Student: The target is a peptidase MA-like domain-containing protein from Thermotogaceae, and the site is an exposed strand with its neighbouring loops and helices.

Target: MVSGFLRTRLEELVRICDLLGVEPNFDVLIVECETLSEFYQLTGRAYVIGAVYSKGIIVSQPFEVLRSKGVLEDVLLHELLHHIVSLNFDLPDRMQEGLILYLTGAKPQKLSGRHKEYLLWFMREVSYEEIPLVVDRYRRRSDIESR

Starting minibinder, 75 residues: MISEEELKEKVKEALENDEEEGIIYVPLSDLREIIEALRESPELRKKLKEILEELSDEFSETKLKRFESFFEEYV

This is the structural model for those sequences.
Amino acid sequence: MVSGFLRTRLEELVRICDLLGVEPNFDVLIVECETLSEFYQLTGRAYVIGAVYSKGIIVSQPFEVLRSKGVLEDVLLHELLHHIVSLNFDLPDRMQEGLILYLTGAKPQKLSGRHKEYLLWFMREVSYEEIPLVVDRYRRRSDIESR
Amino acid sequence: MISEEELKEKVKEALENDEEEGIIYVPLSDLREIIEALRESPELRKKLKEILEELSDEFSETKLKRFESFFEEYV
């Protein structure tokens, strides 16, 4: 594994966490597939999808493939944000995906399918200044606070 | 099937990375080899527990428990 690939994006991650009123969290397992075929077999996703996140696990295409496309850090940051957002908020899927795409600076003209749809929907419905208030409606309680 | 020494090396490699402390990283081939070894060998299952105890001075208890819990689900 090539170490330090997230290092240059840590400040961006912290700024996003501050905006959302949450703590950074890095408790993930990253599983790197060795080939695109393995990625497809394991995830069922077309190779245009660089990685997937579920329940603390990130499954990615080969890092060398993602690096050759110039997207490795973007892909891993995106999935780590799914982790952090999922820990702190119970967002509708459309909102969670659109939020993360928006906050990481994704461009609609470079997206297709559901990702483009969710980003455009989010941009239409939520301004940057509204984000803290909008997400706060979905904030998970840390525990049972009654009593 | 991997040896006890290979198991220790792969476990340490998965826990030891230059990212943030919470990250565990494993290539899929290593993940599969570890899972298969633990399924096939009670001796390696026992050795894994010893390895994790031995590594408790190098890695946080939370990280070690996350690693162990992940593999228990597949063994």

Tutor: Every structure and binding change here is computed, not measured. Initially, the binder's strand, Ile23 to Val26, pairs with the target's backbone from Phe26 to Glu32, while two binder helices add side-chain contacts.

Student: True or false: Tyr25→Phe + Arg32→Phe makes it a weaker binder.

Tutor: True, predicted binding is far weaker. Binder Tyr25 loses the hydroxyl that bonds to target Glu32, and binder Arg32 the charge that pairs with target Glu38. No reliable pose emerges, and the starting design remains the running best.

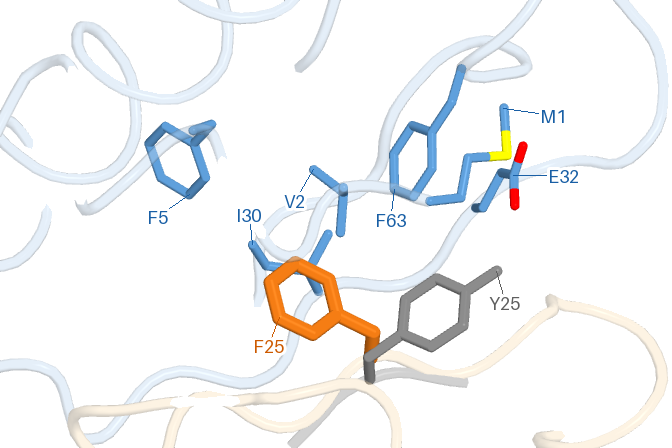
Tyr25→Phe, with the old side chain gray, the new one orange, and target residues including Ile30, Glu32 and Phe63 blue. Dashes in these pictures mark polar contacts in a single prediction; a bond that most other predictions lack is treated as absent in the text.

Student: True or false: relative to the running best, Leu28→Val + Tyr74→Phe would favor binding.

Tutor: True in the prediction, and both changes carry forward. Binder Tyr74 has no steady contact, whereas Phe74, in a shifted pose, meets target Leu42, Thr43, Val52, Ser54, Ile57 and Val59. That largely nonpolar patch may prefer a ring without a hydroxyl. Binder Val28 gives up target Leu42 but keeps its backbone bond to Glu32. Neither change can take sole credit.

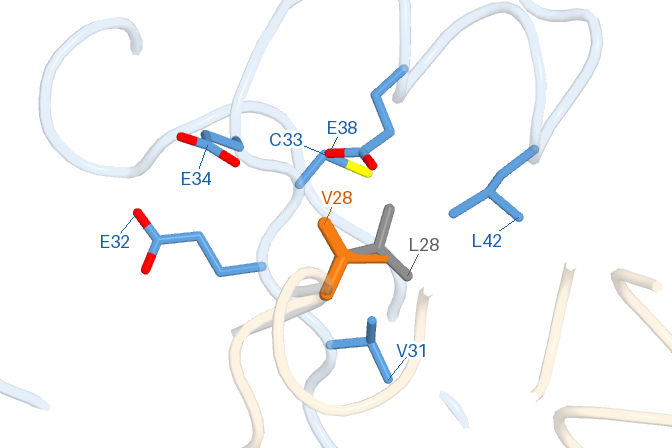
Leu28→Val beside target Val31, Cys33, Glu38 and Leu42.

Student: How does Lys65→Leu + Phe70→Met alter the interaction?

Tutor: The modelled interaction is greatly diminished. Binder position 65 makes no steady contact either way. Binder Phe70 rests against target Val31, Leu42, Ile57 and Val59, while methionine reaches only Leu29, suggesting that a flexible chain fills this space poorly.

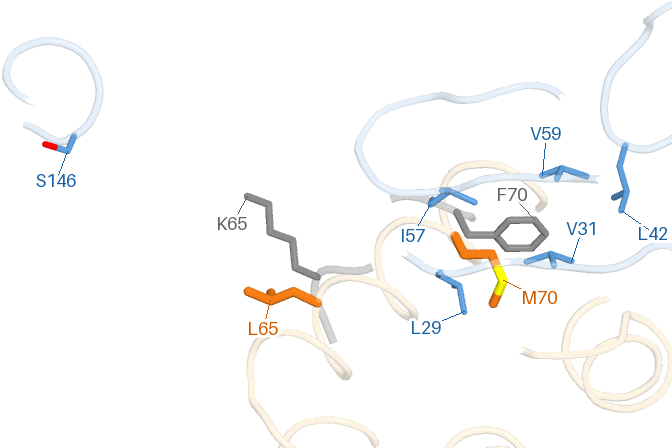
Phe70→Met + Lys65→Leu, with target Leu29, Val31, Leu42, Ile57 and Val59.

Student: Does Ile23→Phe + Val28→Ser + Ser29→Lys + Glu73→Trp push affinity up or down?

Tutor: Far down, by prediction. Binder Phe23 touches more residues but loses a backbone bond to target Phe26. Binder Ser28 trades packing for hydrogen bonds, and position 29 still only grazes target Glu34. Binder Trp73 gains packing but forfeits a hydrogen bond to target Ser54 and a salt bridge to Lys55. Any of those losses could matter.

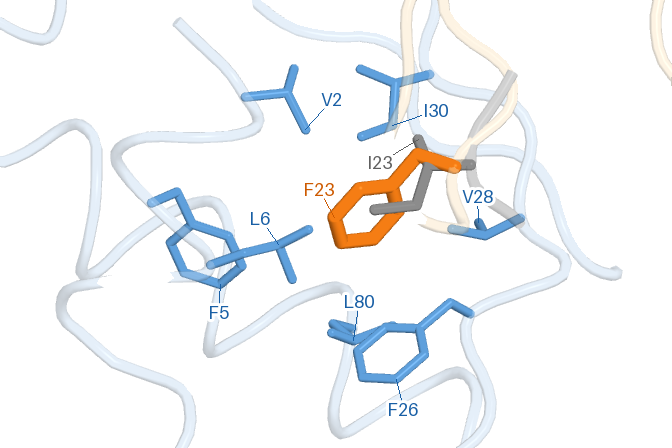
Ile23→Phe among target Val2, Phe5, Leu6, Phe26 and Leu80.

Student: True or false: Val28→Leu + Arg39→Glu weakens binding.

Tutor: True, it is computed to be much weaker. Binder Leu28 regains target Leu42, but the pose moves and binder Ile23 loses its backbone bond to target Phe26. Binder position 39 loses its faint contact with target Gln41 and Leu42. Either the added bulk or the reversed charge might be responsible.

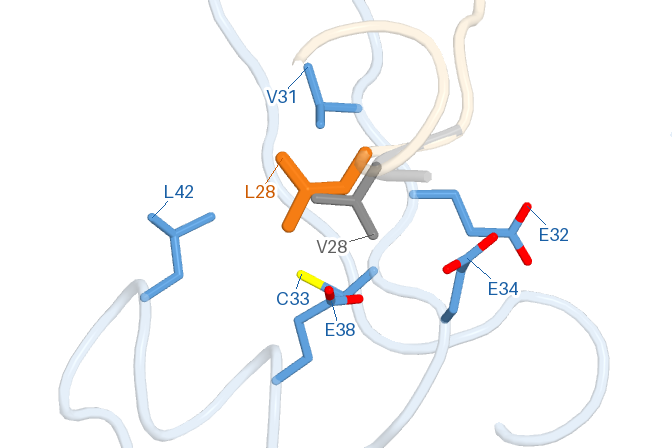
Val28→Leu near target Val31, Cys33, Glu38 and Leu42.

Student: True or false: Glu21→Ala + Arg32→Lys would favor binding.

Tutor: False; predicted binding is strongly disfavored, with no dependable pose. In the running best, binder Glu21 touches target Leu6, and binder Arg32 bridges target Glu34 and Glu38. Lysine keeps the charge but may span two carboxylates less well, though the alanine could also contribute.

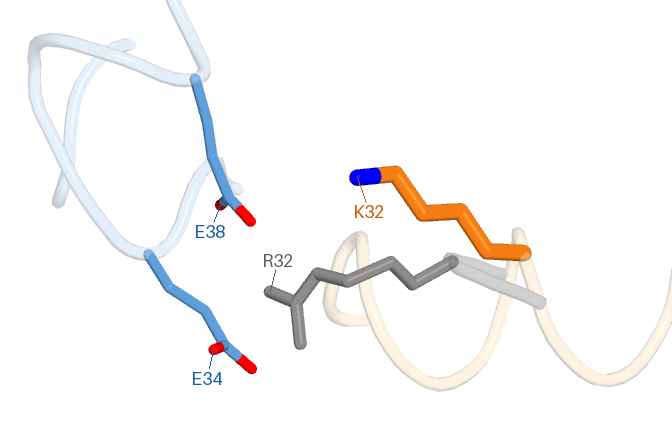
Arg32→Lys with target Glu34 and Glu38.

Student: What does Ile24→Trp + Phe70→Val do to the interaction?

Tutor: It is sharply diminished in the model. Binder Trp24 merely keeps isoleucine's backbone bonds and contact with target Leu29. Binder Val70 retains only target Ile57 of the ring's four partners, so it probably underfills that surface. The strand's pairing also rearranges near binder Ile23.

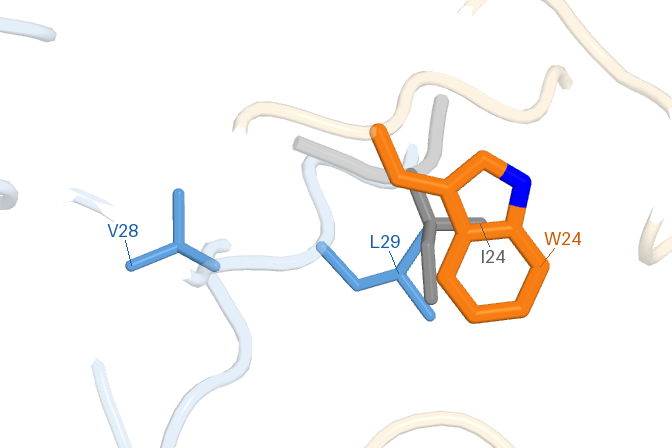
Ile24→Trp beside target Val28 and Leu29.

Student: Which way does Val26→Ala + Arg66→Leu move affinity?

Tutor: Up, by prediction, making this candidate the running best. Binder Ala26 loses target Leu29 but keeps its backbone bonds to Ile30 and Glu32. Binder Leu66 gives up arginine's hydrogen bond to the target's Asp27 backbone and lies against Asp27, Val28, Leu29, Gly56 and Ile57. Leucine plausibly suits this mostly nonpolar surface, although the changes are not separated.

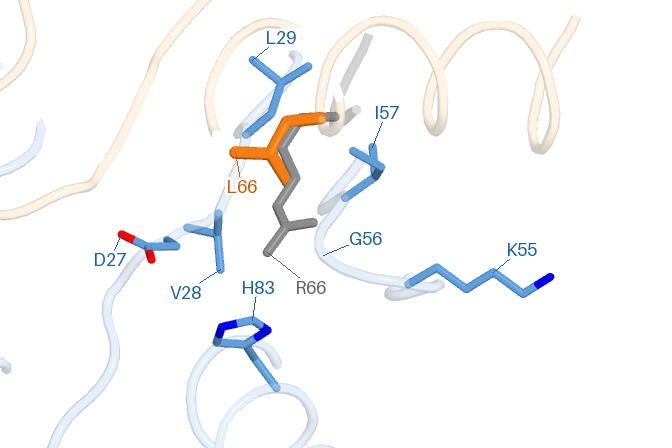
Arg66→Leu with target Asp27, Val28, Leu29, Gly56 and Ile57.

Student: True or false: Gly22→Lys + Ile24→Leu + Tyr25→Arg + Phe70→Ile makes a weaker binder.

Tutor: True, it is expected to be far weaker, and it cannot be placed confidently. Two binder rings disappear: Tyr25, which meets target Val2, Glu32 and Phe63, and Phe70, which covers target Leu29, Val31, Ile57 and Val59. Lost packing is plausible, but four changes obscure the cause.

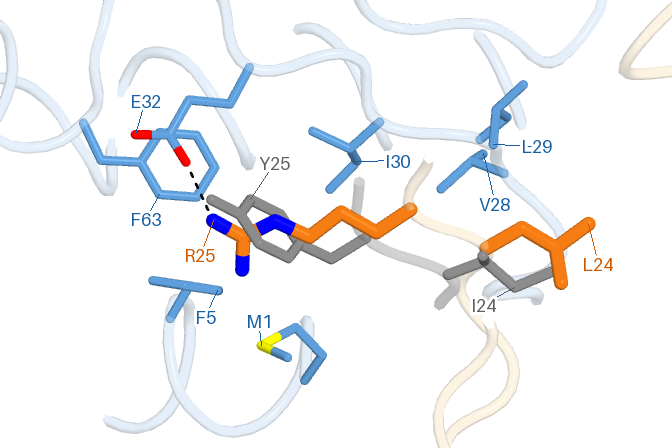
Tyr25→Arg + Ile24→Leu near target Leu29, Ile30, Glu32 and Phe63.

Student: True or false: Glu20→Leu + Ile23→Val would favor binding over the running best.

Tutor: False; predicted binding is about the same, so neither is kept. Binder Leu20 adds target Leu6 to its Ser3 contact. Binder Val23 exchanges target Leu10 for Leu6 and Phe26 while preserving its backbone bond, so a smaller branched residue seems tolerable.

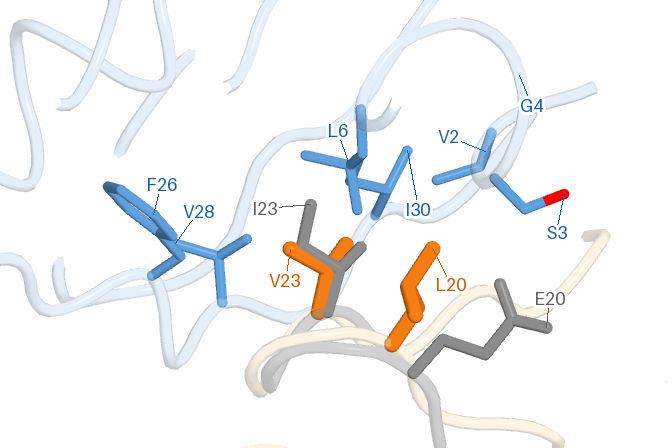
Ile23→Val + Glu20→Leu with target Ser3, Leu6, Phe26 and Ile30.

Student: State how Tyr25→Phe + Glu36→Lys alters the interaction.

Tutor: The computed interaction is essentially unaltered, and the running best stays. Binder Phe25 loses the hydrogen bond to target Glu32 but adds Leu6 and Ile30, while binder position 36 has no steady contact. The hydroxyl looks dispensable here, which casts suspicion on Arg32→Phe in the first candidate.

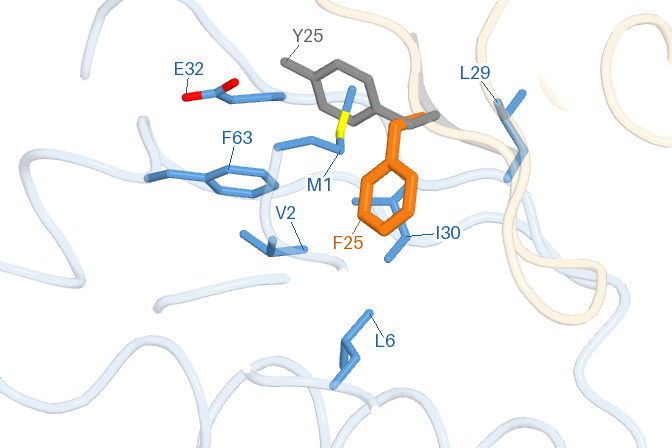
Tyr25→Phe among target Val2, Leu6, Ile30, Glu32 and Phe63.

Student: Does Asp18→Glu + Glu21→Asp + Leu55→Phe + Thr62→Ile send affinity up or down?

Tutor: Up in the model, and all four carry forward. Binder Asp21 hydrogen-bonds to target Ser3, which glutamate only brushes, so the shorter chain may position its carboxylate better. Binder position 62 touches target Asp27 either way, and binder positions 18 and 55 have no steady contact. The new bond is a possible explanation, but it is not isolated.

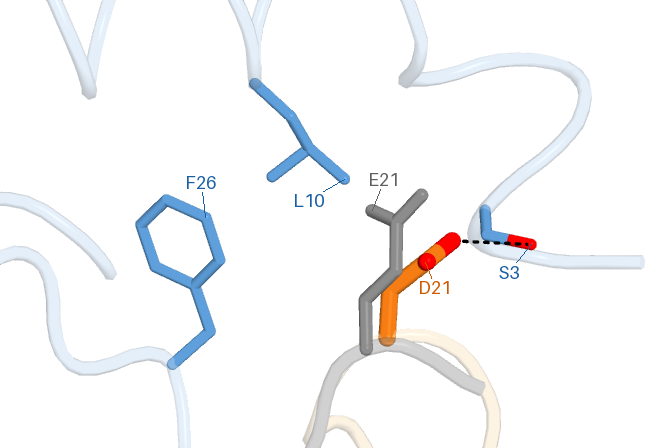
Glu21→Asp near target Ser3, Leu10 and Phe26.

Student: True or false: Ile23→Val + Tyr25→His + Val28→His + Phe70→Ile weakens binding.

Tutor: True, predicted binding falls steeply, leaving no trustworthy pose. Binder Val28 sits against target Val31, Cys33, Glu34 and Glu38, where histidine may be too bulky. Replacing the binder's Tyr25 and Phe70 could also cost packing on both sides of the paired strands.

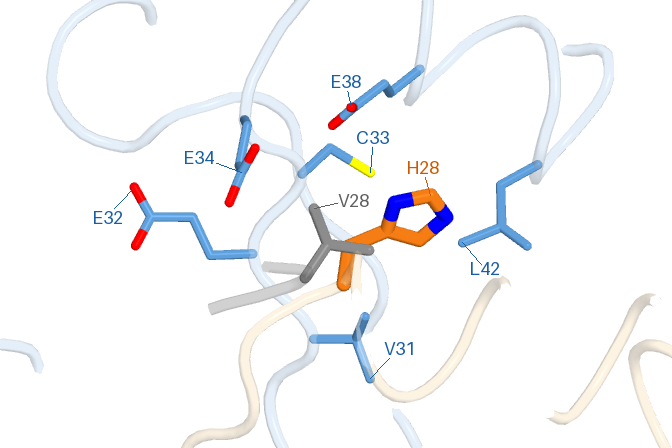
Val28→His beside target Val31, Cys33, Glu34 and Glu38.

Student: True or false: Tyr25→Gly + Ile62→Asn + Phe70→His + Glu73→Asp would favor binding.

Tutor: False; modelled binding is heavily disfavored, and the pose is uncertain. Glycine removes the ring facing target Phe63 and may loosen the binder's strand. Binder positions 62 and 70 become more polar, and Asp73 may fall short of target Ser54 and Lys55. Their separate effects are unknown.

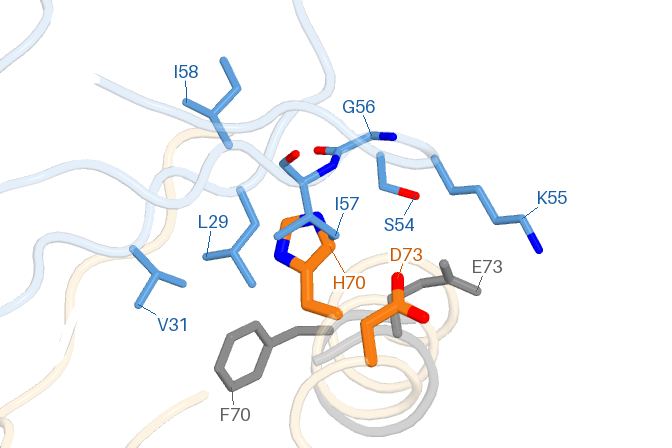
Phe70→His + Glu73→Asp, laid onto the earlier design's pose, with target Val31, Ser54, Lys55 and Ile57.

Student: How does Arg32→Ala + Leu66→Asn affect the interaction?

Tutor: The predicted interaction is diminished. Binder Ala32 cannot make the salt bridges to target Glu34 and Glu38. Binder Asn66 keeps target Val28 and Leu29 but loses Gly56 and Ile57. Both charge pairing and nonpolar packing may contribute to the decline.

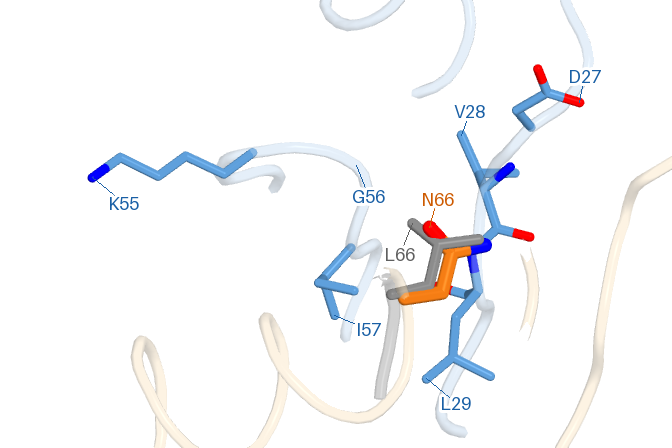
Leu66→Asn with target Val28, Leu29, Gly56 and Ile57.

Student: What is your view of Glu20→Leu + Asp21→Met: affinity up or down?

Tutor: Down, as computed. Both binder carboxylates hydrogen-bond to target Ser3, and Glu20 also bonds to the backbone of target Met1. The nonpolar replacements lose these bonds. Since Glu20→Leu is tolerated in an earlier candidate, losing Asp21, or both acids together, may be what matters.

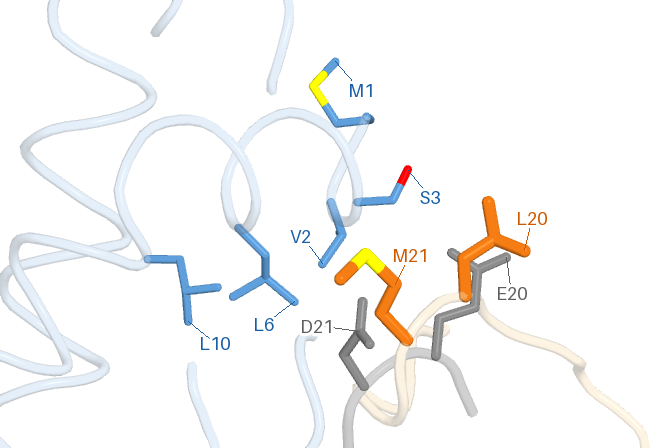
Asp21→Met + Glu20→Leu near target Met1, Ser3 and Leu6.

Student: True or false: Asp21→His + Phe74→Ile makes a weaker binder.

Tutor: False; predicted binding barely shifts, and the running best stays. Binder His21 loses the bond to target Ser3, and binder Ile74 touches only target Leu42 in place of the ring's broad patch. The contacts do not explain this tolerance, which cautions against calling either original residue essential.

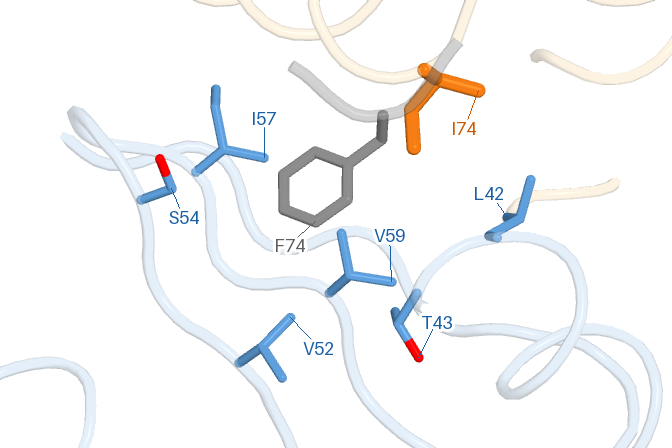
Phe74→Ile with target Leu42, Thr43, Val52, Ile57 and Val59.

Student: True or false: Glu16→Lys + Tyr25→Phe + Ala26→Val + Ile62→Val would favor binding.

Tutor: False; expected binding is about level, so none is adopted. Binder Phe25 again trades target Glu32 for Leu6 and Ile30. In the binder, Val26 regains target Leu29, Val62 still meets target Asp27, and position 16 makes no steady contact. Valine's acceptability at 26 hints that Leu66 matters more in their earlier pairing.

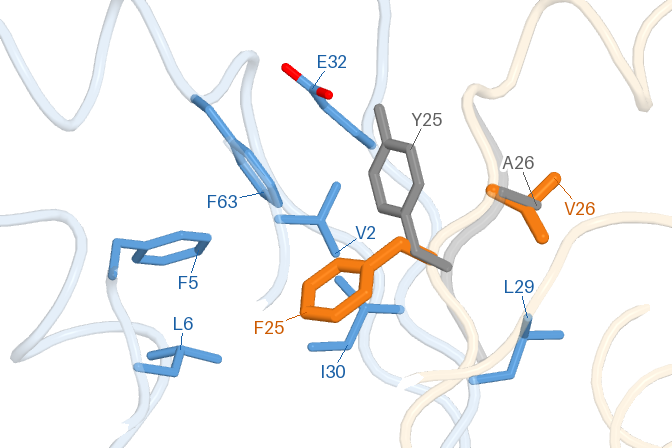
Tyr25→Phe + Ala26→Val among target Leu6, Leu29, Ile30, Glu32 and Phe63.

Student: State how Ile23→Phe + Leu31→Ile + Ser69→Asn + Glu73→Val alters the interaction.

Tutor: It is practically unaltered in the model, and the changes are not kept. Binder Phe23 reaches a wider nonpolar patch, including target Phe5 and Leu80, while binder Ile31 only skims target Val31. Binder Asn69 keeps the bond to target Lys55's backbone, but Val73 loses glutamate's polar bonds. Gains may offset losses, and Phe23 alone seems unlikely to explain its earlier candidate's drop.

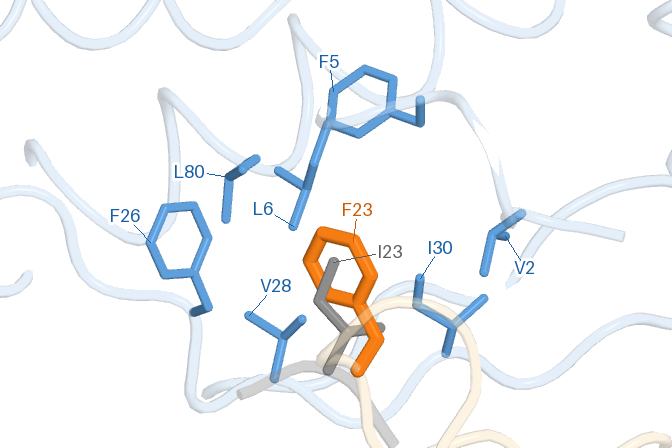
Ile23→Phe with target Phe5, Leu6, Phe26, Ile30 and Leu80.

Student: Which design is best overall, and what does this target want?

Tutor: The best carries Asp18→Glu + Glu21→Asp + Val26→Ala + Leu28→Val + Leu55→Phe + Thr62→Ile + Arg66→Leu + Tyr74→Phe. It is predicted to bind far better than the start, with a confidently modelled interface.

Its sequence: MISEEELKEKVKEALENEEEDGIIYAPVSDLREIIEALRESPELRKKLKEILEEFSDEFSEIKLKLFESFFEEFV

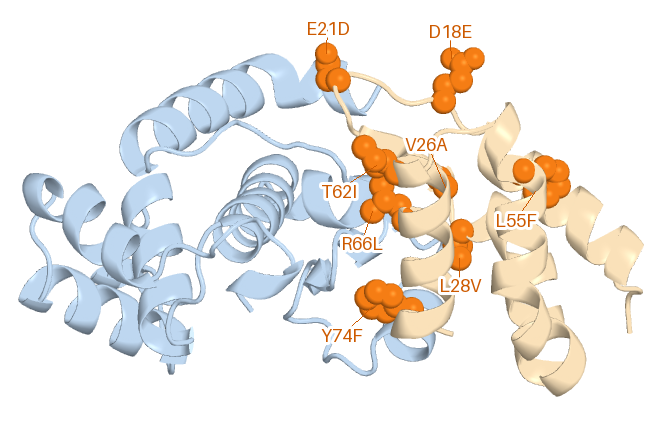
The final complex, with the target pale blue, the binder pale orange, and side chains that differ from the start as orange spheres.

Tutor: The predictions favor a binder whose backbone at 24, 26 and 28 pairs with target Val28, Ile30 and Glu32. Along that binder segment, they favor nonpolar residues at 23 and 24, tyrosine or phenylalanine at 25, alanine or valine at 26, and compact valine at 28.

Beside it, binder Leu66 and Phe70 cover the target's nonpolar surface around Leu29, Val31, Ile57 and Val59. Binder Phe74 extends that cover, although isoleucine is tolerated in one combination. At the edges, the predictions favor binder Arg32 facing target Glu34 and Glu38. The bonds from binder Glu20 and Asp21 to target Ser3, and from binder Glu73 to target Ser54 and Lys55, appear more negotiable.

They argue against replacing binder Phe70 or Arg32, or putting bulkier or polar residues at binder position 28. Every candidate that does so fares worse, though always alongside other changes.